Nanobody substitutions at a helical patch of ClpS

The target was ClpS, the ATP-dependent Clp protease adaptor, from a Saprospiraceae bacterium. The site was a largely helical surface mixing acidic and aromatic side chains, with an adjoining loop.

Target sequence: MSLEKTSTWESLESDVLIEENHGEVSEIIVYNDDVNTFDWVIECFMNVCNHSFEQAEQLSYLVHFKGRASVKVGVFSILRPMKDSLCEKGINAVIETVKA

Starting nanobody (VHH, 125 residues): QVQLQESGGGTVQPGGSLKLSCSAAPELTSRDAAMGWFRQAPGQEREFVAGIYLYSGSTYYADSVKGRFTISRDNAMNAVYLQMNSVKAEDTAVYYCAAADRPVLLRSPELYDYWGQGTQVTVSS

The two are predicted to dock like this:
């Protein structure tokens, strides 16, 4: 009888994430911190996100200067392991959904 | 206030070699400190030659000097060198050392805080 109410929010969130892989764009946002050196952040962007030295340098500078930057855009399933690896390396990274 | 002192400039024949030096006093203290070499020929804008993040040792070069010039640092992390090999007439310029005791983009002269007086390099046939 009351079984319909149990599938609303958790099931919907799960289904939406799976379905939106075919149309939704996400991004990794990195926030500045005072713990990591500039060079370490550059190295992380190169090794985890596959950026060139020039791109990683510019992104690290944006993070430092502007307090945050979008460092990678893509589908959630591709970005999640990158975000987790950045976090394991001490980088303050989160994933956000981007308006197309 | 950091003072930069360049040395090693002079006249060299095409295809020859020259080594420039630059020291910082007092020493740079940031783990993010950077130093670089720029050059300026008469009537030209100052252009990037080579740069280094002092503590990591990561280096970057202008395309026009890749494979011919090498930037390096001393063990005390307060001096840099520019080894210039296979020099060309186009390398004739005043060479400036630059430094920042903070994060910079190595190729952007406007981001560096300290500048040397320059040392002339002349490549003459």
């Amino acid at each position: 009888m009351s079984l319909e109410k149990t599938s609303t929010w958790e099931s919907l969130e799960s289904d939406v994430l799976i379905e939106e892989n075919h149309g939704e764009v996400s991004e990794i946002i990195v926030y500045n911190d005072d713990v990591n050196t500039f060079d370490w952040v550059i190295e992380c962007f190169m090794n985890v996100c596959n950026h060139s030295f020039e791109q990683a340098e510019q992104l690290s500078y944006l993070v430092h200067f502007k307090g945050r930057a979008s460092v990678k855009v893509g589908v959630f399933s591709i970005l999640r392991p990158m975000k987790d690896s950045l976090c394991e390396k001490g980088i303050n990274a989160v994933i956000e959904t981007v308006k197309a | 206030q950091v003072q930069l002192q360049e040395s090693g400039g002079g006249t060299v024949q095409p295809g020859g070699s020259l080594k420039l030096s630059c020291s910082a006093a007092p020493e740079l203290t940031s783990r993010d400190a950077a130093m670089g070499w720029f050059r300026q020929a008469p009537g030209q804008e100052r252009e990037f030659v080579a740069g280094i993040y002092l503590y990591s040792g990561s280096t970057y070069y202008a395309d026009s000097v890749k494979g011919r010039f090498t930037i390096s640092r001393d063990n005390a992390m307060n001096a840099v060198y520019l080894q210039m090999n296979s020099v060309k007439a186009e390398d004739t310029a005043v060479y400036y050392c630059a430094a920042a005791d903070r994060p910079v983009l190595l190729r952007s002269p406007e981001l560096y805080d300290y500048w040397g007086q320059g040392t002339q390099v002349t490549v003459s046939s």

None of these binders was made or assayed, and all structures and binding effects are predictions. Numbering runs sequentially along each chain, without an antibody numbering scheme.

On the target, the helices contributed F38, D39, I42, F53, E54, E57, Q58, Y61 and H64, and the loop contributed D34 to T37. The starting nanobody met this site with R31 and D32 in CDR1, Y53, S56 and Y60 in CDR2, and P103, L105, L106, R107 and L111 in CDR3. Each candidate carried one new substitution in the binder and was compared with the baseline, meaning the best design up to that point.

1. With P103→V set against the baseline, the predicted binding advantage went to the baseline. This CDR3 proline had rested against the target's F38 and H64, and the valine candidate could not be placed reliably. Valine is similar in size but lacks the ring that restrains the backbone, so proline may have been shaping the loop as well as supplying a nonpolar surface.

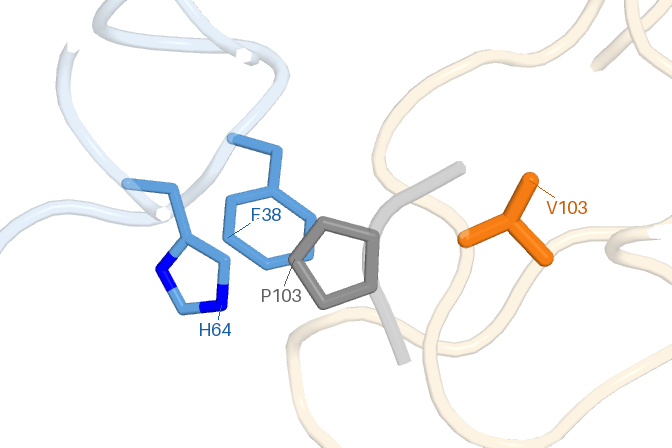
P103→V beside target F38 and H64, with the old side chain in gray, the new one in orange and target residues in blue. Dashes in these pictures mark polar contacts in a single prediction; the discussion ignores those that don't recur across predictions.

2. Y53→N came out far worse than the baseline in predicted binding. The CDR2 tyrosine had lain against the target's F38, D39, I42, F53 and E57 and hydrogen-bonded to E57. With asparagine, no dependable binding pose emerged. Its amide can form hydrogen bonds, but the side chain was probably too short to span this space.

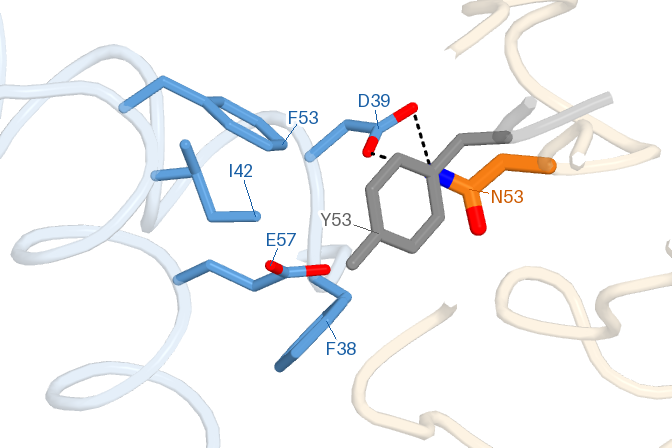
Y53→N with target F38, D39, I42, F53 and E57.

3. Introduced into CDR3, L105→I improved the predicted affinity, and this candidate became the baseline. Isoleucine touched the same target residues as leucine had: E57, Q58 and Y61. The contacts therefore did not explain the gain. Branching closer to the backbone may have given a snugger fit or a steadier loop.

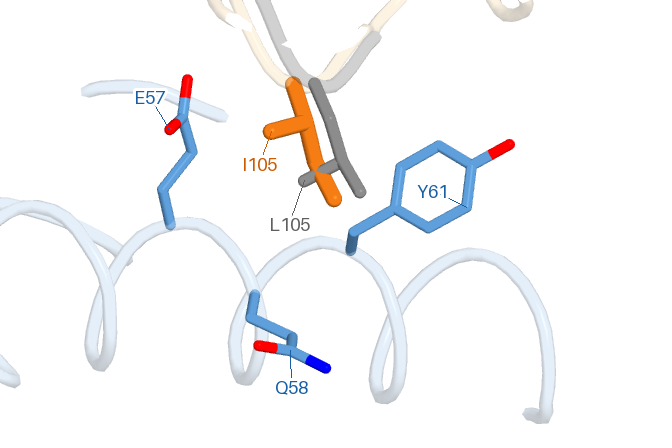
L105→I with target E57, Q58 and Y61.

4. Carrying R107→W, the nanobody was predicted to be a much weaker binder than the baseline. In the baseline, this CDR3 arginine lay against the target's E54 and formed a salt bridge with E57 (in the starting design, the bridge had gone to E54). The tryptophan candidate had no trustworthy pose. A rigid, neutral ring was presumably a poor replacement for a flexible cation beside two glutamates.

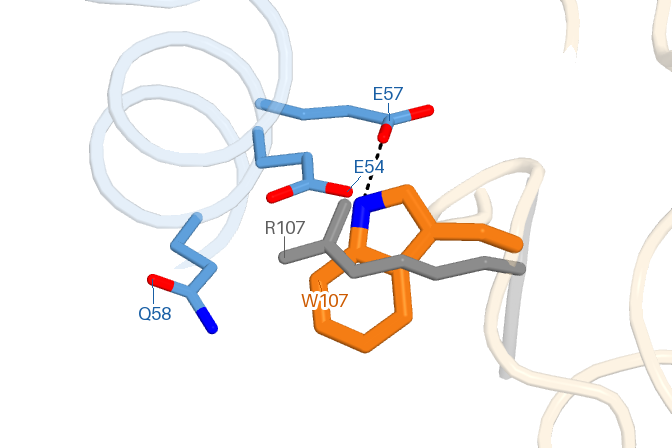
R107→W with target E54, E57 and Q58.

5. Following Y53→F, predicted binding was reduced. The baseline tyrosine contacted the target's F38, I42 and F53 and hydrogen-bonded to E57. Phenylalanine kept those three nonpolar contacts and also touched D39, but had no hydroxyl to offer E57. Since the hydroxyl is the only difference between the two, the polar link to E57 likely mattered.

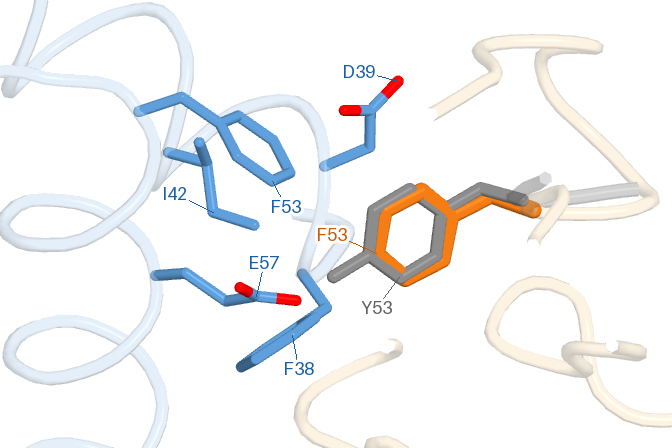
Y53→F with target F38, D39, I42, F53 and E57.

6. With Y53→R made, recognition of the target was expected to improve, and this became the baseline, with I105 retained. Arginine gave up tyrosine's contacts with the target's I42 and F53, stayed against F38, and formed salt bridges with both D39 and E57. Taken with asparagine and phenylalanine, this suggested that the position needed both reach and a polar tip, and that pairing with two carboxylates was worth more than the lost ring contacts.

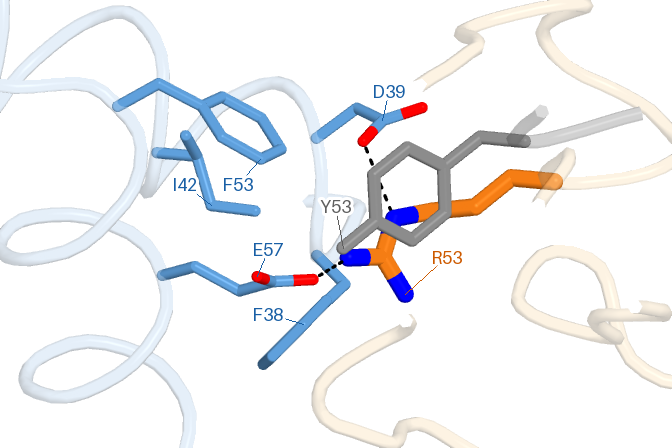
Y53→R with target F38, D39, I42, F53 and E57.

7. For L111→F against the baseline, predicted binding favored the baseline by a wide margin. Both leucine and phenylalanine at this CDR3 position sat against the target's Y61, and the binder's R53 even added close contact with D39. Nothing in those contacts accounted for the drop, though the larger, flatter ring may have fitted poorly within the loop.

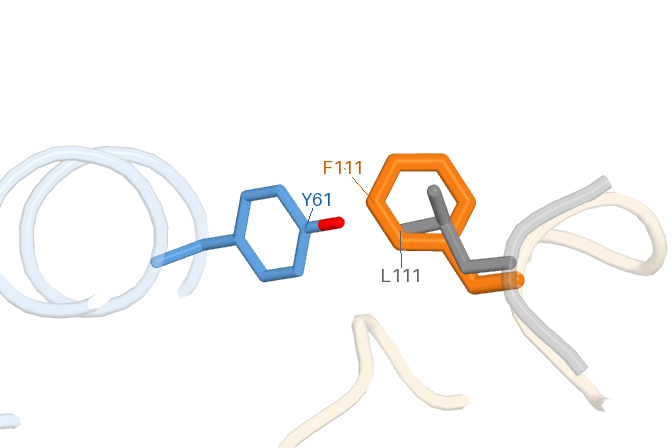
L111→F with target Y61.

8. V104→A was computed to bind far worse than the baseline. This CDR3 valine only grazed the target's F38, E57 and Y61, and alanine grazed just the first two. Elsewhere, the binder's R53 gained close contact with target D39, while the binder's S58 lost a hydrogen bond to it. So large a penalty for so slight a contact suggested that valine helped position the surrounding loops.

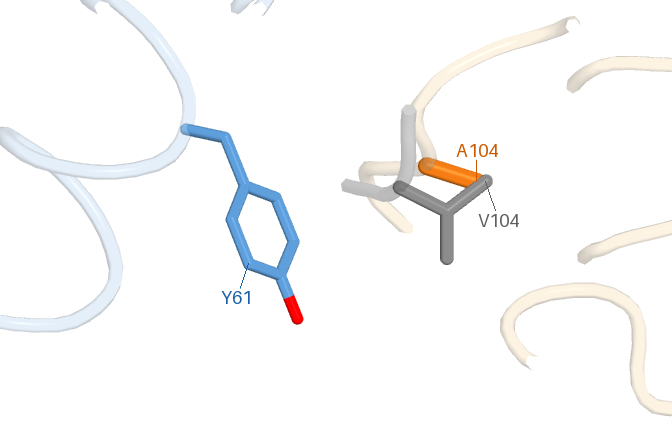
V104→A with target Y61.

9. Placed in the binder, I105→A severely compromised the predicted affinity. Isoleucine had covered the target's E57, Q58 and Y61, whereas the alanine candidate did not settle into a credible pose. A lone methyl group probably left too little surface to meet the tyrosine ring and the aliphatic parts of its neighbors.

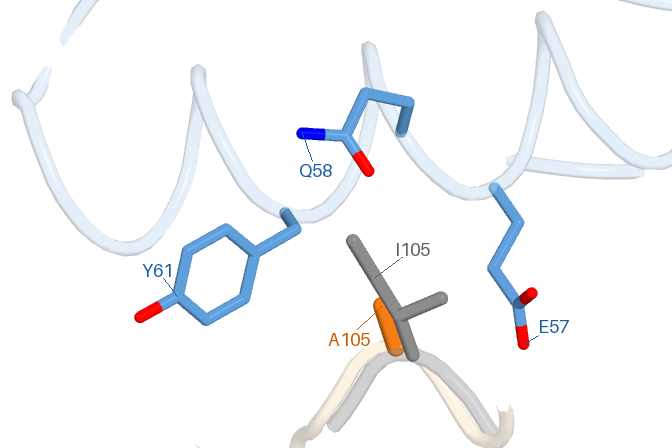
I105→A with target E57, Q58 and Y61.

10. With D32→S, the nanobody was expected to be a far weaker binder than the baseline. The CDR1 aspartate had leaned on the target's F38 and hydrogen-bonded to its backbone, and the placement of the serine candidate was uncertain. A carboxylate is a good acceptor for a backbone NH near the start of a helix, and the shorter, neutral serine may have been unable to reproduce that anchor.

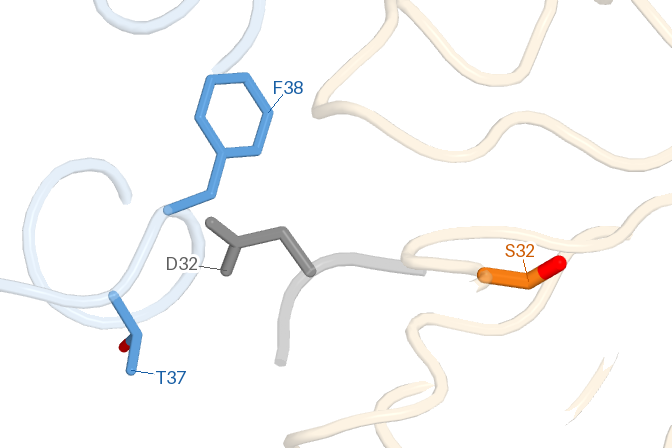
D32→S, with the variant laid onto the earlier design's pose, beside target T37 and F38.

11. After I105→H, modelled binding fell sharply. No reliable pose was found to show what replaced isoleucine's contacts with the target's E57, Q58 and Y61. Histidine has more bulk than alanine but is flat and polar. Across the four residues seen here, the pattern pointed to a need for a branched aliphatic side chain.

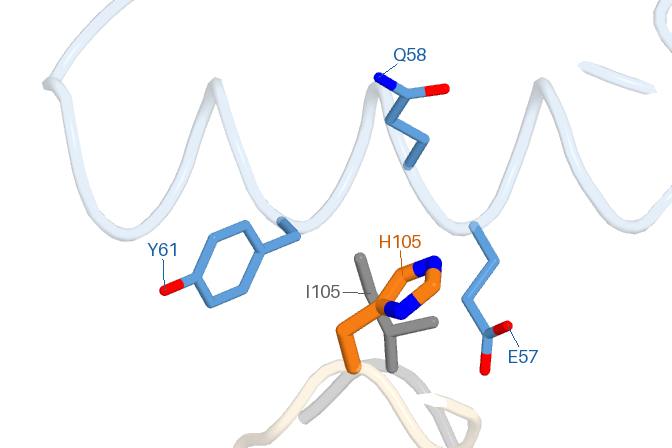
I105→H with target E57, Q58 and Y61.

12. Given R107→Y, recognition of the target was predicted to deteriorate greatly. Tyrosine kept arginine's contact with the target's E54 and made a hydrogen bond to Q58, but the salt bridge to E57 was gone. Both aromatic replacements had now fared badly, which suggested that positive charge mattered here and that a neutral hydrogen bond could not make up for it.

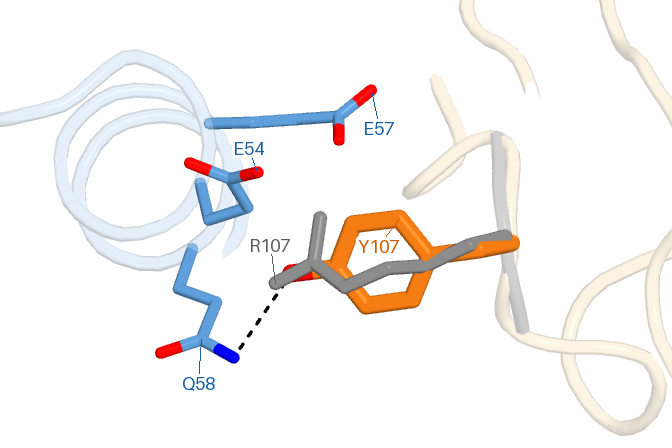
R107→Y with target E54, E57 and Q58.

13. Between R31→Y and the baseline, the predicted advantage lay heavily with the baseline. This CDR1 arginine had rested on the target's T37 and hydrogen-bonded to the backbone of V35, while tyrosine made no persistent contact with the target. Arginine's long chain and several NH donors are well suited to reaching exposed loop carbonyls, which the stiffer tyrosine apparently could not do.

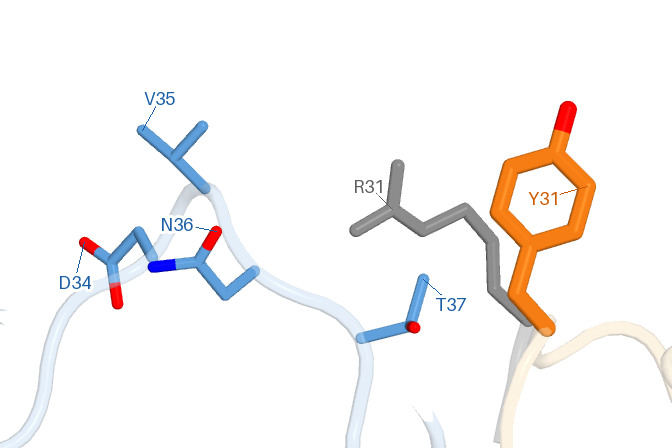
R31→Y with the target loop D34, V35, N36 and T37.

14. V104→P proved far worse than the baseline in computed binding. Like alanine, proline still brushed the target's F38 and E57 but lost the light touch on Y61. The binder's neighboring P103 picked up a contact with target F65, hinting that the loop had shifted. Both substitutions were consistent with valine supporting the shape of CDR3, although the contacts alone did not explain the size of either loss.

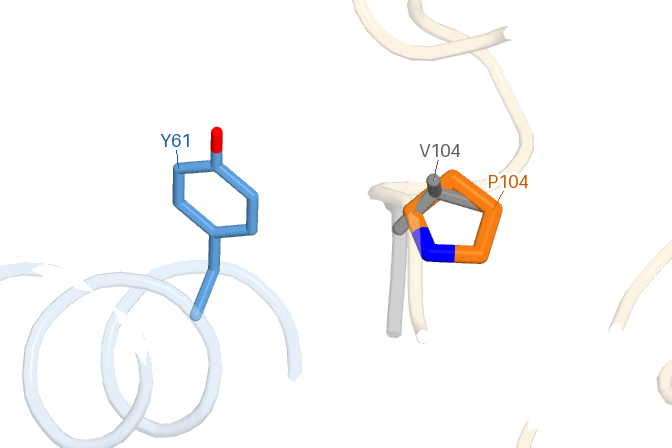
V104→P with target Y61.

15. Built into the nanobody, R31→W left the predicted affinity badly compromised. Arginine's contact with the target's T37 and its hydrogen bond to the V35 backbone disappeared, and tryptophan found no stable partner on the target. As with tyrosine, aromatic bulk seemed of little use against this polar loop.

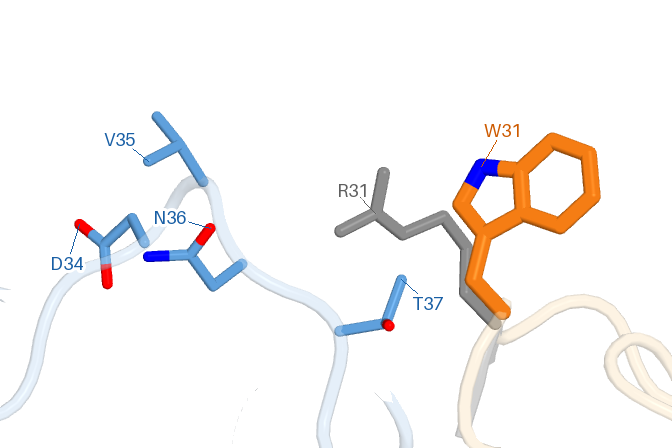
R31→W with the target loop D34, V35, N36 and T37.

16. Bearing S58→V, the nanobody was predicted to be a stronger binder, and it became the baseline, keeping I105 and R53. The CDR2 serine had hydrogen-bonded to the target's D39. Valine instead nestled against target D39 and F53, and the binder's R53 also came into close contact with D39. With R53 and S56 of the binder both offering D39 polar partners, the serine's bond was plausibly dispensable. Valine also restored a contact with the target's F53 ring, which position 53 had left on becoming arginine.

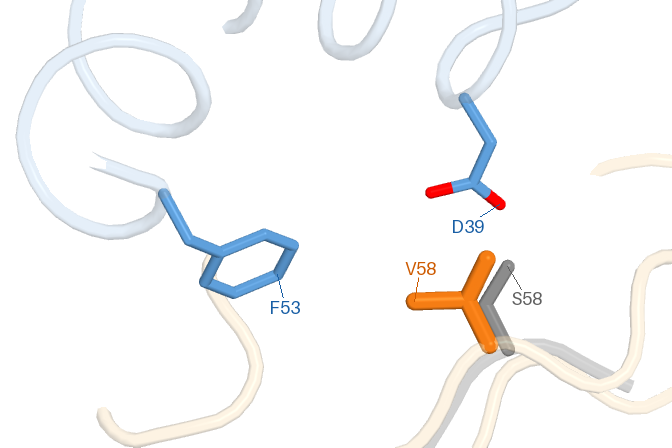
Binder S58→V with target D39 and F53.

17. Following L106→N, predicted binding was greatly reduced. This CDR3 leucine had hydrogen-bonded through its backbone to the target's E57, whereas asparagine made only glancing contact with it. Three more distant contacts also vanished: binder R31 with target T37, binder S56 with target D39, and binder V58 with target F53. Asparagine has the same backbone atoms, so the leucine side chain probably held the loop in a shape on which the wider fit depended.

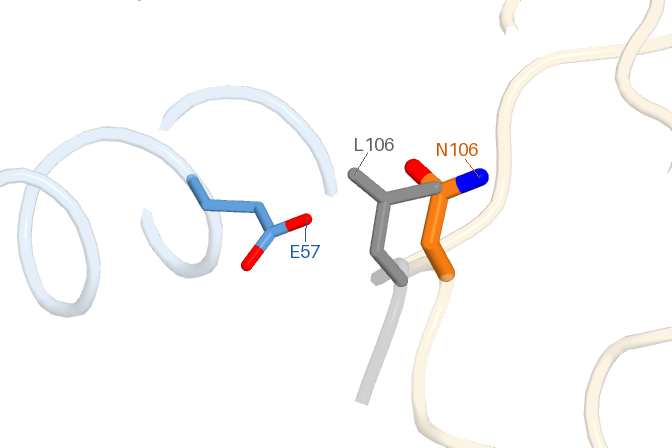
L106→N with target E57.

The best design overall was candidate 16, which combined L105→I, Y53→R and S58→V. It was predicted to bind far better than the starting nanobody, and its interface was modelled with confidence.

Final sequence: QVQLQESGGGTVQPGGSLKLSCSAAPELTSRDAAMGWFRQAPGQEREFVAGIRLYSGVTYYADSVKGRFTISRDNAMNAVYLQMNSVKAEDTAVYYCAAADRPVILRSPELYDYWGQGTQVTVSS

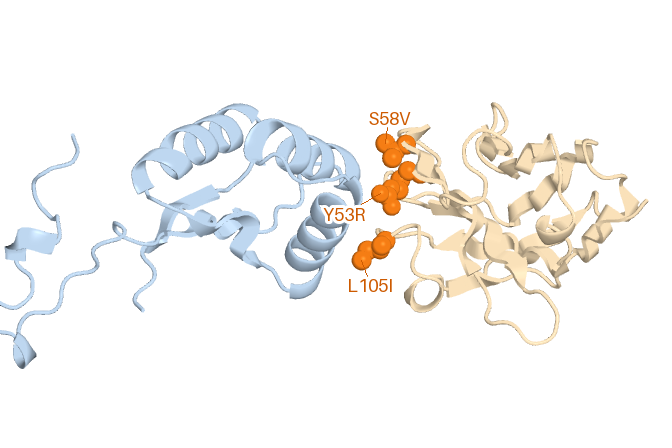
The final complex, with the target in pale blue, the binder in pale orange and the side chains that differ from the start as orange spheres.

For the target's acidic residues, the predictions favored long, positively charged side chains: binder R53 bridging D39 and E57, and binder R107 lying along E54 and pairing with E57. At the target's loop they favored binder R31, which in the final design hydrogen-bonded to the backbones of D34 and V35, with binder D32 holding the backbone of F38. The binder's S56 and Y60 added hydrogen bonds to target D39 and E54 respectively, but neither was varied.

For the target's aromatic residues, the predictions favored compact nonpolar partners: binder V58 against F53, P103 against F38 and H64, and I105 and L111 against Y61. They also favored keeping the binder's V104 and L106, which seemed to support CDR3 and the backbone hydrogen bond from L106 to target E57.

The changes to avoid, by the same predictions, were aromatic rings at binder positions 31, 107 and 111, a short or purely nonpolar side chain at 53, serine at 32, and a small or polar residue at 105. Even modest changes at 103, 104 and 106 were disfavored, however little some of those side chains touched the target.